# Changing a nanobody against a HAD family phosphatase

The target is a HAD family phosphatase from the Bacteroidota/Chlorobiota group.

Target sequence: MERLTNNDVTVILFDLGRVLMHIDFDAFPNKLGLTTKEQRAPYEMGVKKINLLYECGKMTTKEFLDALHPLFDGRFTREQILDAYDSIIVEDNQDIIPFVHSVREKYTIAILSNTSPSHWKKVLRVSSVVRLFSHTFTSFQLGAMKPSSVVYKEVCKSLNVKPHEIIFIDDLKENIDGAVASGMRGLVYNNIEQLKII

Starting nanobody (the binder), numbered sequentially along its chain: EVQLVESGGGQVETGGSLRLSCQASGSLSSFFNMAWFRQRPGKEREFVATIRIRTSETTYGSSVKGRFTISRDNAKSTVYLQMNSLKPEDTAVYYCYALGPSFNSWGQGTQVTVSS

Every structure and outcome described here was computed, and none was measured.

## Round 1: P101Y/F103G

P101Y/F103G, in CDR3, gave a far poorer predicted binder than the starting design. The proline had rested against target R185, whereas the tyrosine also reached target T5, N6 and H164 and formed hydrogen bonds. Position 103 only grazed the target with either residue. Elsewhere, binder S30 and L99 lost their hydrogen bonds to target R185, and binder Y97 lost its bond to target G186, which may have outweighed the gains. Neither change was kept.

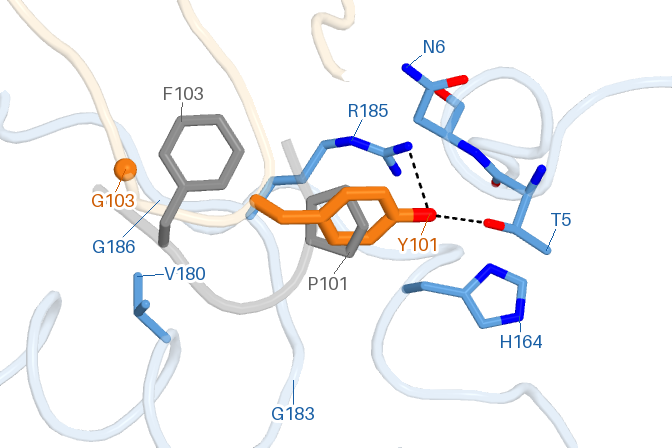
P101Y/F103G near target T5, N6, H164 and R185, with old side chains in gray, new ones in orange and target residues in blue. In every panel, a dashed line is a polar contact in that particular model; some don't hold up in repeat predictions, and the text doesn't count them.

## Round 2: P101Y/N104D

P101Y/N104D also scored far below the starting design. In CDR3, P101 had lain against target R185, and N104 had brushed target I176, D177 and V180. The model could not place the variant reliably, so its contacts are unknown. The bulky tyrosine, common to both rounds, was a plausible cause, though it was never tested alone.

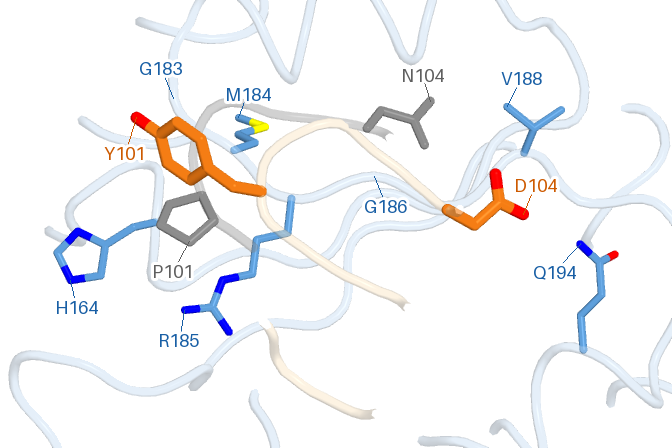
P101Y/N104D with target residues including M184, R185, G186 and Q194.

## Round 3: L99V/G100R

L99V/G100R made binding much less likely, by the model. L99 in CDR3 had nestled against target I167, R185 and I197, while G100 skimmed target M184 and R185. No dependable complex emerged. Valine may have been too short for the hydrophobic patch, or arginine may have crowded and repelled target R185.

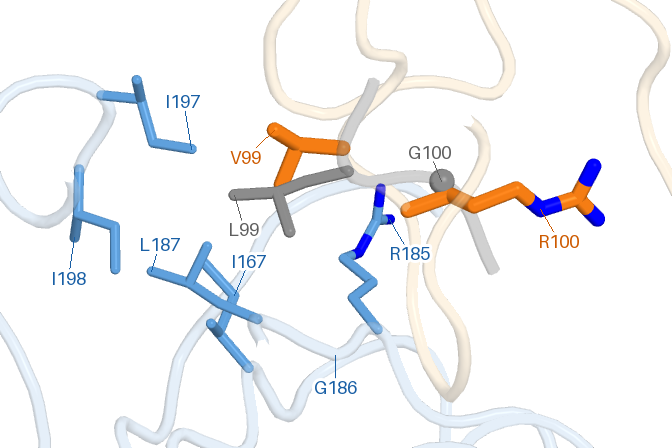
L99V/G100R, overlaid on the earlier design's pose, near target I167, R185 and I197.

## Round 4: R52I/R54K

R52I/R54K, in CDR2, was predicted to be very harmful. R52 had hydrogen-bonded to the backbone of target I198, despite lying near the positive target K106, and R54 had formed a salt bridge with target D8. The variant's position on the target was uncertain. Isoleucine has no side-chain hydrogen-bond donor and lysine has a shorter reach than arginine, so either contact could have suffered.

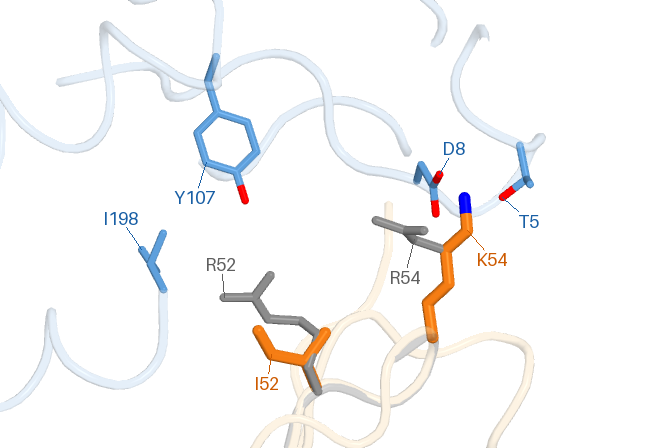
R52I/R54K, overlaid on the earlier design's pose, near target D8, Y107 and I198.

## Round 5: R54M/F103V

R54M/F103V scored below the starting design. Methionine at CDR2 position 54 gave up the salt bridge to target D8 and found no lasting contact in its place. In CDR3, valine grazed target V180 just as phenylalanine had. The lost charge pair was the likelier explanation, although the two changes were not separated.

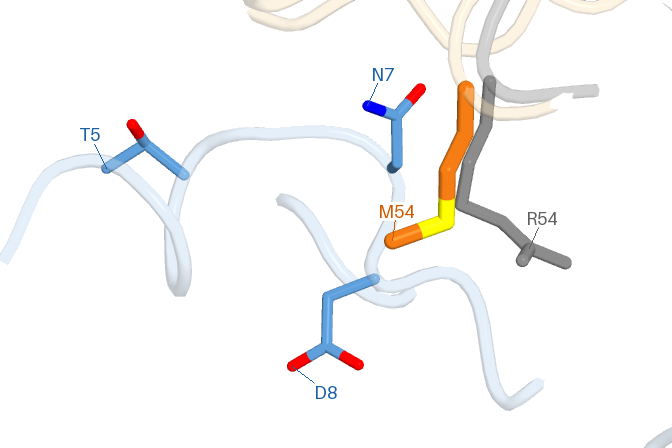
R54M near target T5, N7 and D8.

## Round 6: T50L/L99D

T50L/L99D produced a much poorer predicted binder, leaving the starting design in the lead. T50 in CDR2 and L99 in CDR3 had both leaned on target I197, with L99 also meeting target I167 and R185. The model found no trustworthy arrangement for the variant. Burying aspartate among isoleucines would be costly, and the larger leucine at 50 might also have fitted badly.

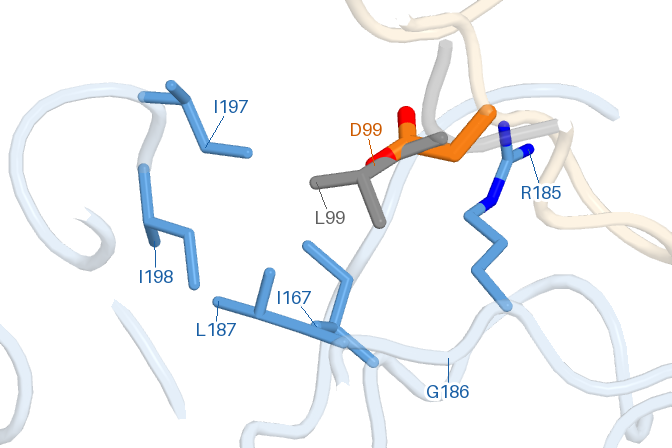
L99D, overlaid on the earlier design's pose, near target I167, L187 and I197.

## Round 7: S30D/N104D

S30D/N104D scored far above the starting design and became the best design so far. CDR1 position 30 kept its backbone hydrogen bond to target R185. In CDR3, the light contact at 104 moved from target I176, D177 and V180 to target G186 and L187.

Neighbouring contacts shifted too. Binder F32 and N33 settled against target I197, and the backbone of binder F47 bonded to target E193, while binder N33 and Y97 lost hydrogen bonds to the target backbone. These exchanges did not readily explain so large a gain. Both aspartates were carried forward.

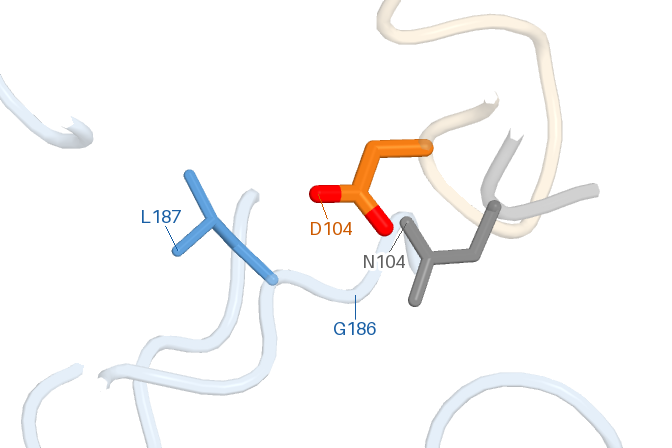
N104D near target G186 and L187, with the old binder overlaid on the new pose.

## Round 8: L99I/G100S

L99I/G100S was predicted to be harmless, scoring about level with the best design so far. In CDR3, isoleucine retained leucine's contacts with target I167 and I197 and added target R185, L187 and I198. Serine preserved the backbone hydrogen bond that G100 now made to target R185. A similarly sized hydrophobic residue and a small neighbour apparently fitted, but the extra contacts brought no clear benefit, and the pair was not kept.

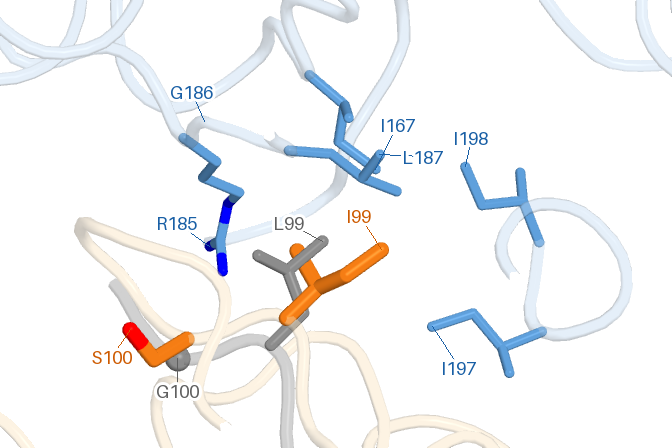
L99I/G100S near target I167, R185, L187, I197 and I198.

## Round 9: F32Y/G100M

F32Y/G100M was far less likely to bind, by the model, than the best design so far. F32 in CDR1 had sat among target V9, I167, I197 and I198, and the backbone of G100 in CDR3 had bonded to target R185. The variant could not be placed with confidence. Tyrosine may have pushed a hydroxyl into a nonpolar pocket, or methionine may have been too large where glycine and serine had fitted.

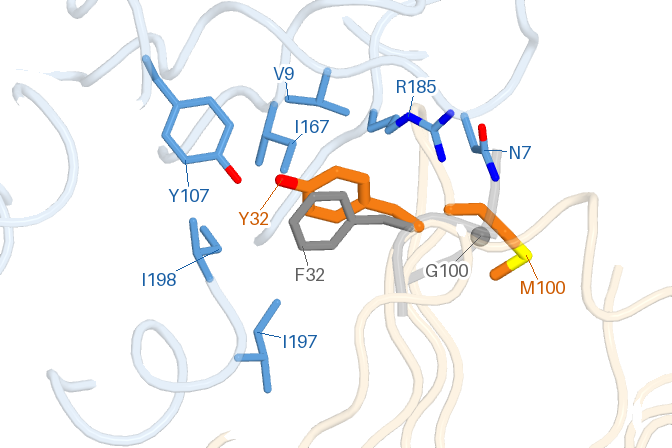
F32Y/G100M, overlaid on the earlier design's pose, near target V9, I167, R185 and I197.

## Round 10: D30S/P101N

D30S/P101N was predicted to be neutral, and the best design so far stayed as it was. Serine in CDR1 made the same bond to target R185 as aspartate, as expected for a backbone contact. Asparagine in CDR3, like proline, only skimmed target M184 and R185. Giving up D30 at no evident cost hinted that N104D had mattered more in round 7, though P101N could have masked a loss.

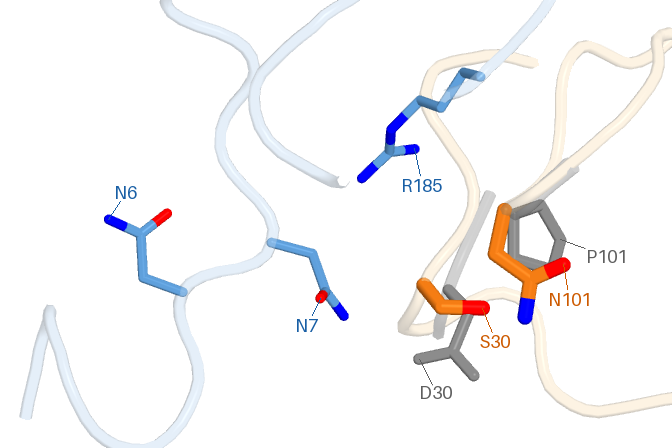
D30S/P101N near target N6, N7 and R185.

## Round 11: N33V/Y97I

N33V/Y97I scored far below the best design so far. N33 in CDR1 and Y97 in CDR3 had both pressed against target I197, and the variant had no reliable placement. Both replacements were hydrophobic, but they branch close to the backbone and may have had the wrong shape to enclose that isoleucine.

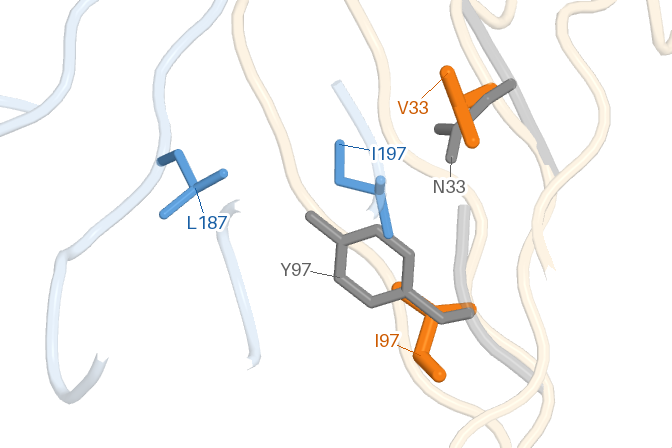
N33V/Y97I, overlaid on the earlier design's pose, near target L187 and I197.

## Round 12: N33H/R52S

N33H/R52S was a much poorer predicted binder than the best design so far. N33 in CDR1 had touched target I197, and R52 in CDR2 had by this stage hydrogen-bonded to target Y107. The modelled complex was too uncertain to interpret. Histidine may have crowded target I197, while serine was probably too short to replace arginine's bond.

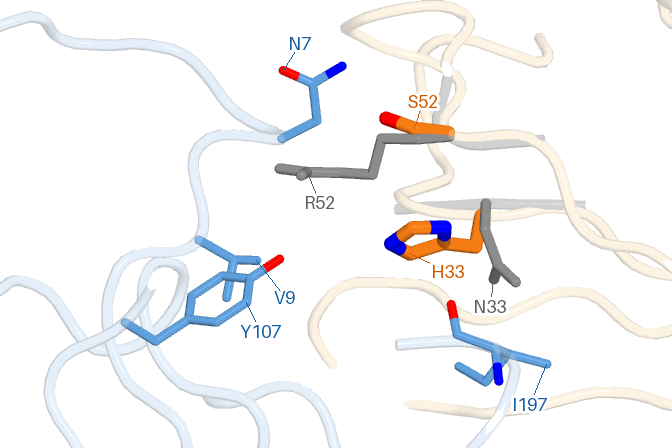
N33H/R52S, overlaid on the earlier design's pose, near target V9, Y107 and I197.

## Round 13: N33A/R52K

N33A/R52K was predicted to be helpful and became the best design so far. Alanine in CDR1 kept the contact with target I197. Lysine in CDR2 traded arginine's bond to target Y107 for one to the backbone of target I198, and lay against that residue, although near the like-charged target K106.

Binder A35 also met target I197 as binder F32, F37 and F47 left it, and binder Y97 gained a hydrogen bond to target Q194. A smaller residue at 33 and a long, flexible donor at 52 may have allowed a closer fit. Both were carried forward, with their separate contributions unknown.

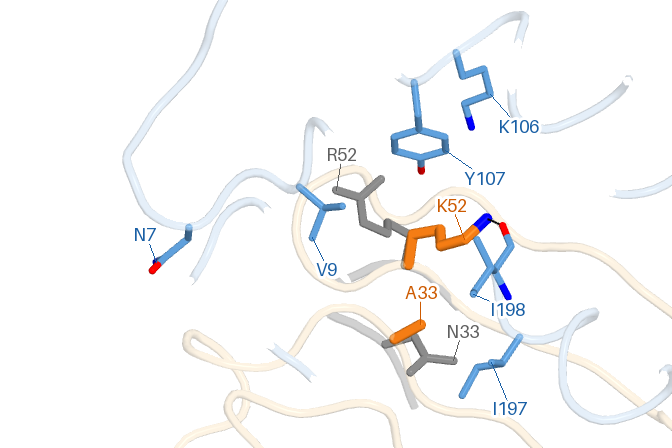
N33A/R52K near target K106, Y107, I197 and I198.

## Round 14: L99M/G100S

L99M/G100S was predicted to be very harmful relative to the new best design so far. In CDR3, methionine kept leucine's contacts with target I167, L187 and I197 but lost target I198. Serine lost the backbone bond to target R185. Binder A33 and A35 also parted from target I197, while binder F37 gained that contact. Since G100S had been tolerated in round 8, methionine was the stronger suspect, though the surrounding design had changed.

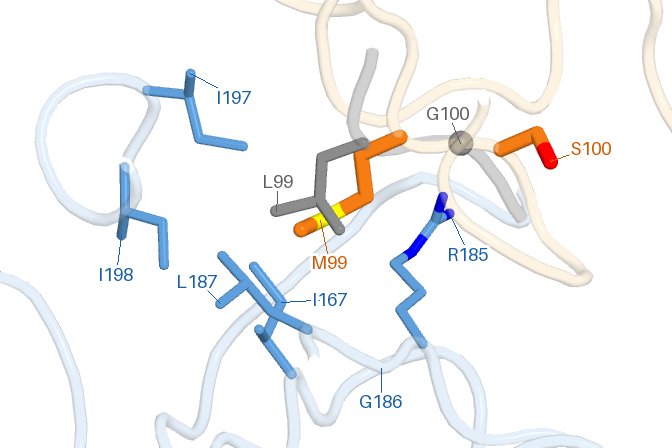
L99M/G100S near target I167, R185, I197 and I198.

## Round 15: F31I/P101I

F31I/P101I scored far below the best design so far and was not kept. CDR1 position 31 only brushed target R185 with either residue, and isoleucine at CDR3 position 101 lost proline's faint contacts with target M184 and R185. More tellingly, binder G100 lost its bond to target R185 and binder Y97 came away from target Q194. The changes may have disturbed loop shape, even though neither position had gripped the target directly.

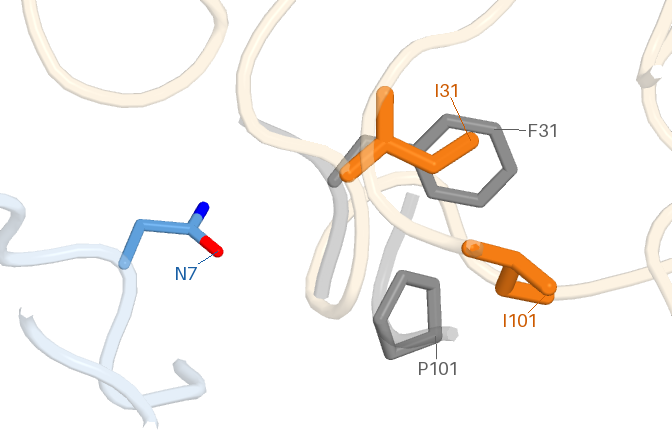
F31I/P101I with target N7, the old binder overlaid on the new pose.

## What this target wants from a binder

The best design overall came from round 13 and carried S30D/N33A/R52K/N104D. It was a far better predicted binder than the starting nanobody, with a confidently modelled interface.

Final sequence: EVQLVESGGGQVETGGSLRLSCQASGSLSDFFAMAWFRQRPGKEREFVATIKIRTSETTYGSSVKGRFTISRDNAKSTVYLQMNSLKPEDTAVYYCYALGPSFDSWGQGTQVTVSS

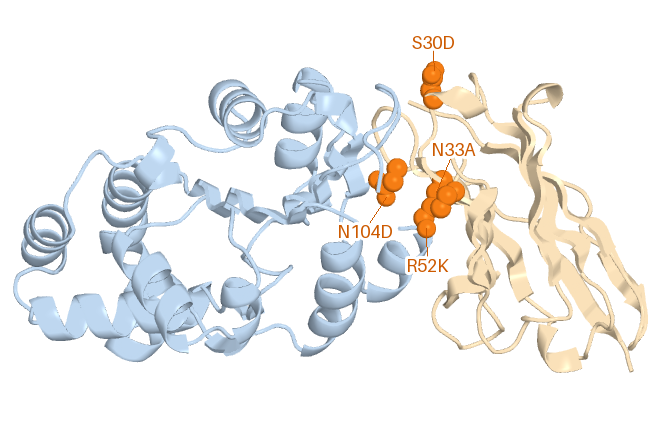
The whole final complex, with the target in pale blue, the binder in pale orange and side chains that differ from the start as orange spheres.

The predictions favor a close hydrophobic fit over target V9, I167, L187, I197 and I198. On the binder, that meant phenylalanine at 32, leucine at 99 (or isoleucine, in the earlier setting), and small A33, A35 and T50 joining aromatic Y97 around target I197. Framework F37 and F47 covered target E193, Q194 and K196, while binder F103 lay against target K173, I176, D177 and V180.

Around this core, they favor a long, positive donor at binder position 52, arginine at 54 for target D8, and glutamate at 57 for target K106. Binder positions 30 and 100 bonded to target R185 through their backbones, and S102 to target G186. Aspartate suited binder position 104, which in the final model bonded to target G186, V188 and Q194.

The predictions argue against bulky residues at binder positions 100 and 101, valine, aspartate or methionine at 99, valine or histidine at 33, and loss of the positive charge at 52 or 54. Because every change came with a partner, these preferences remain inferences about each position.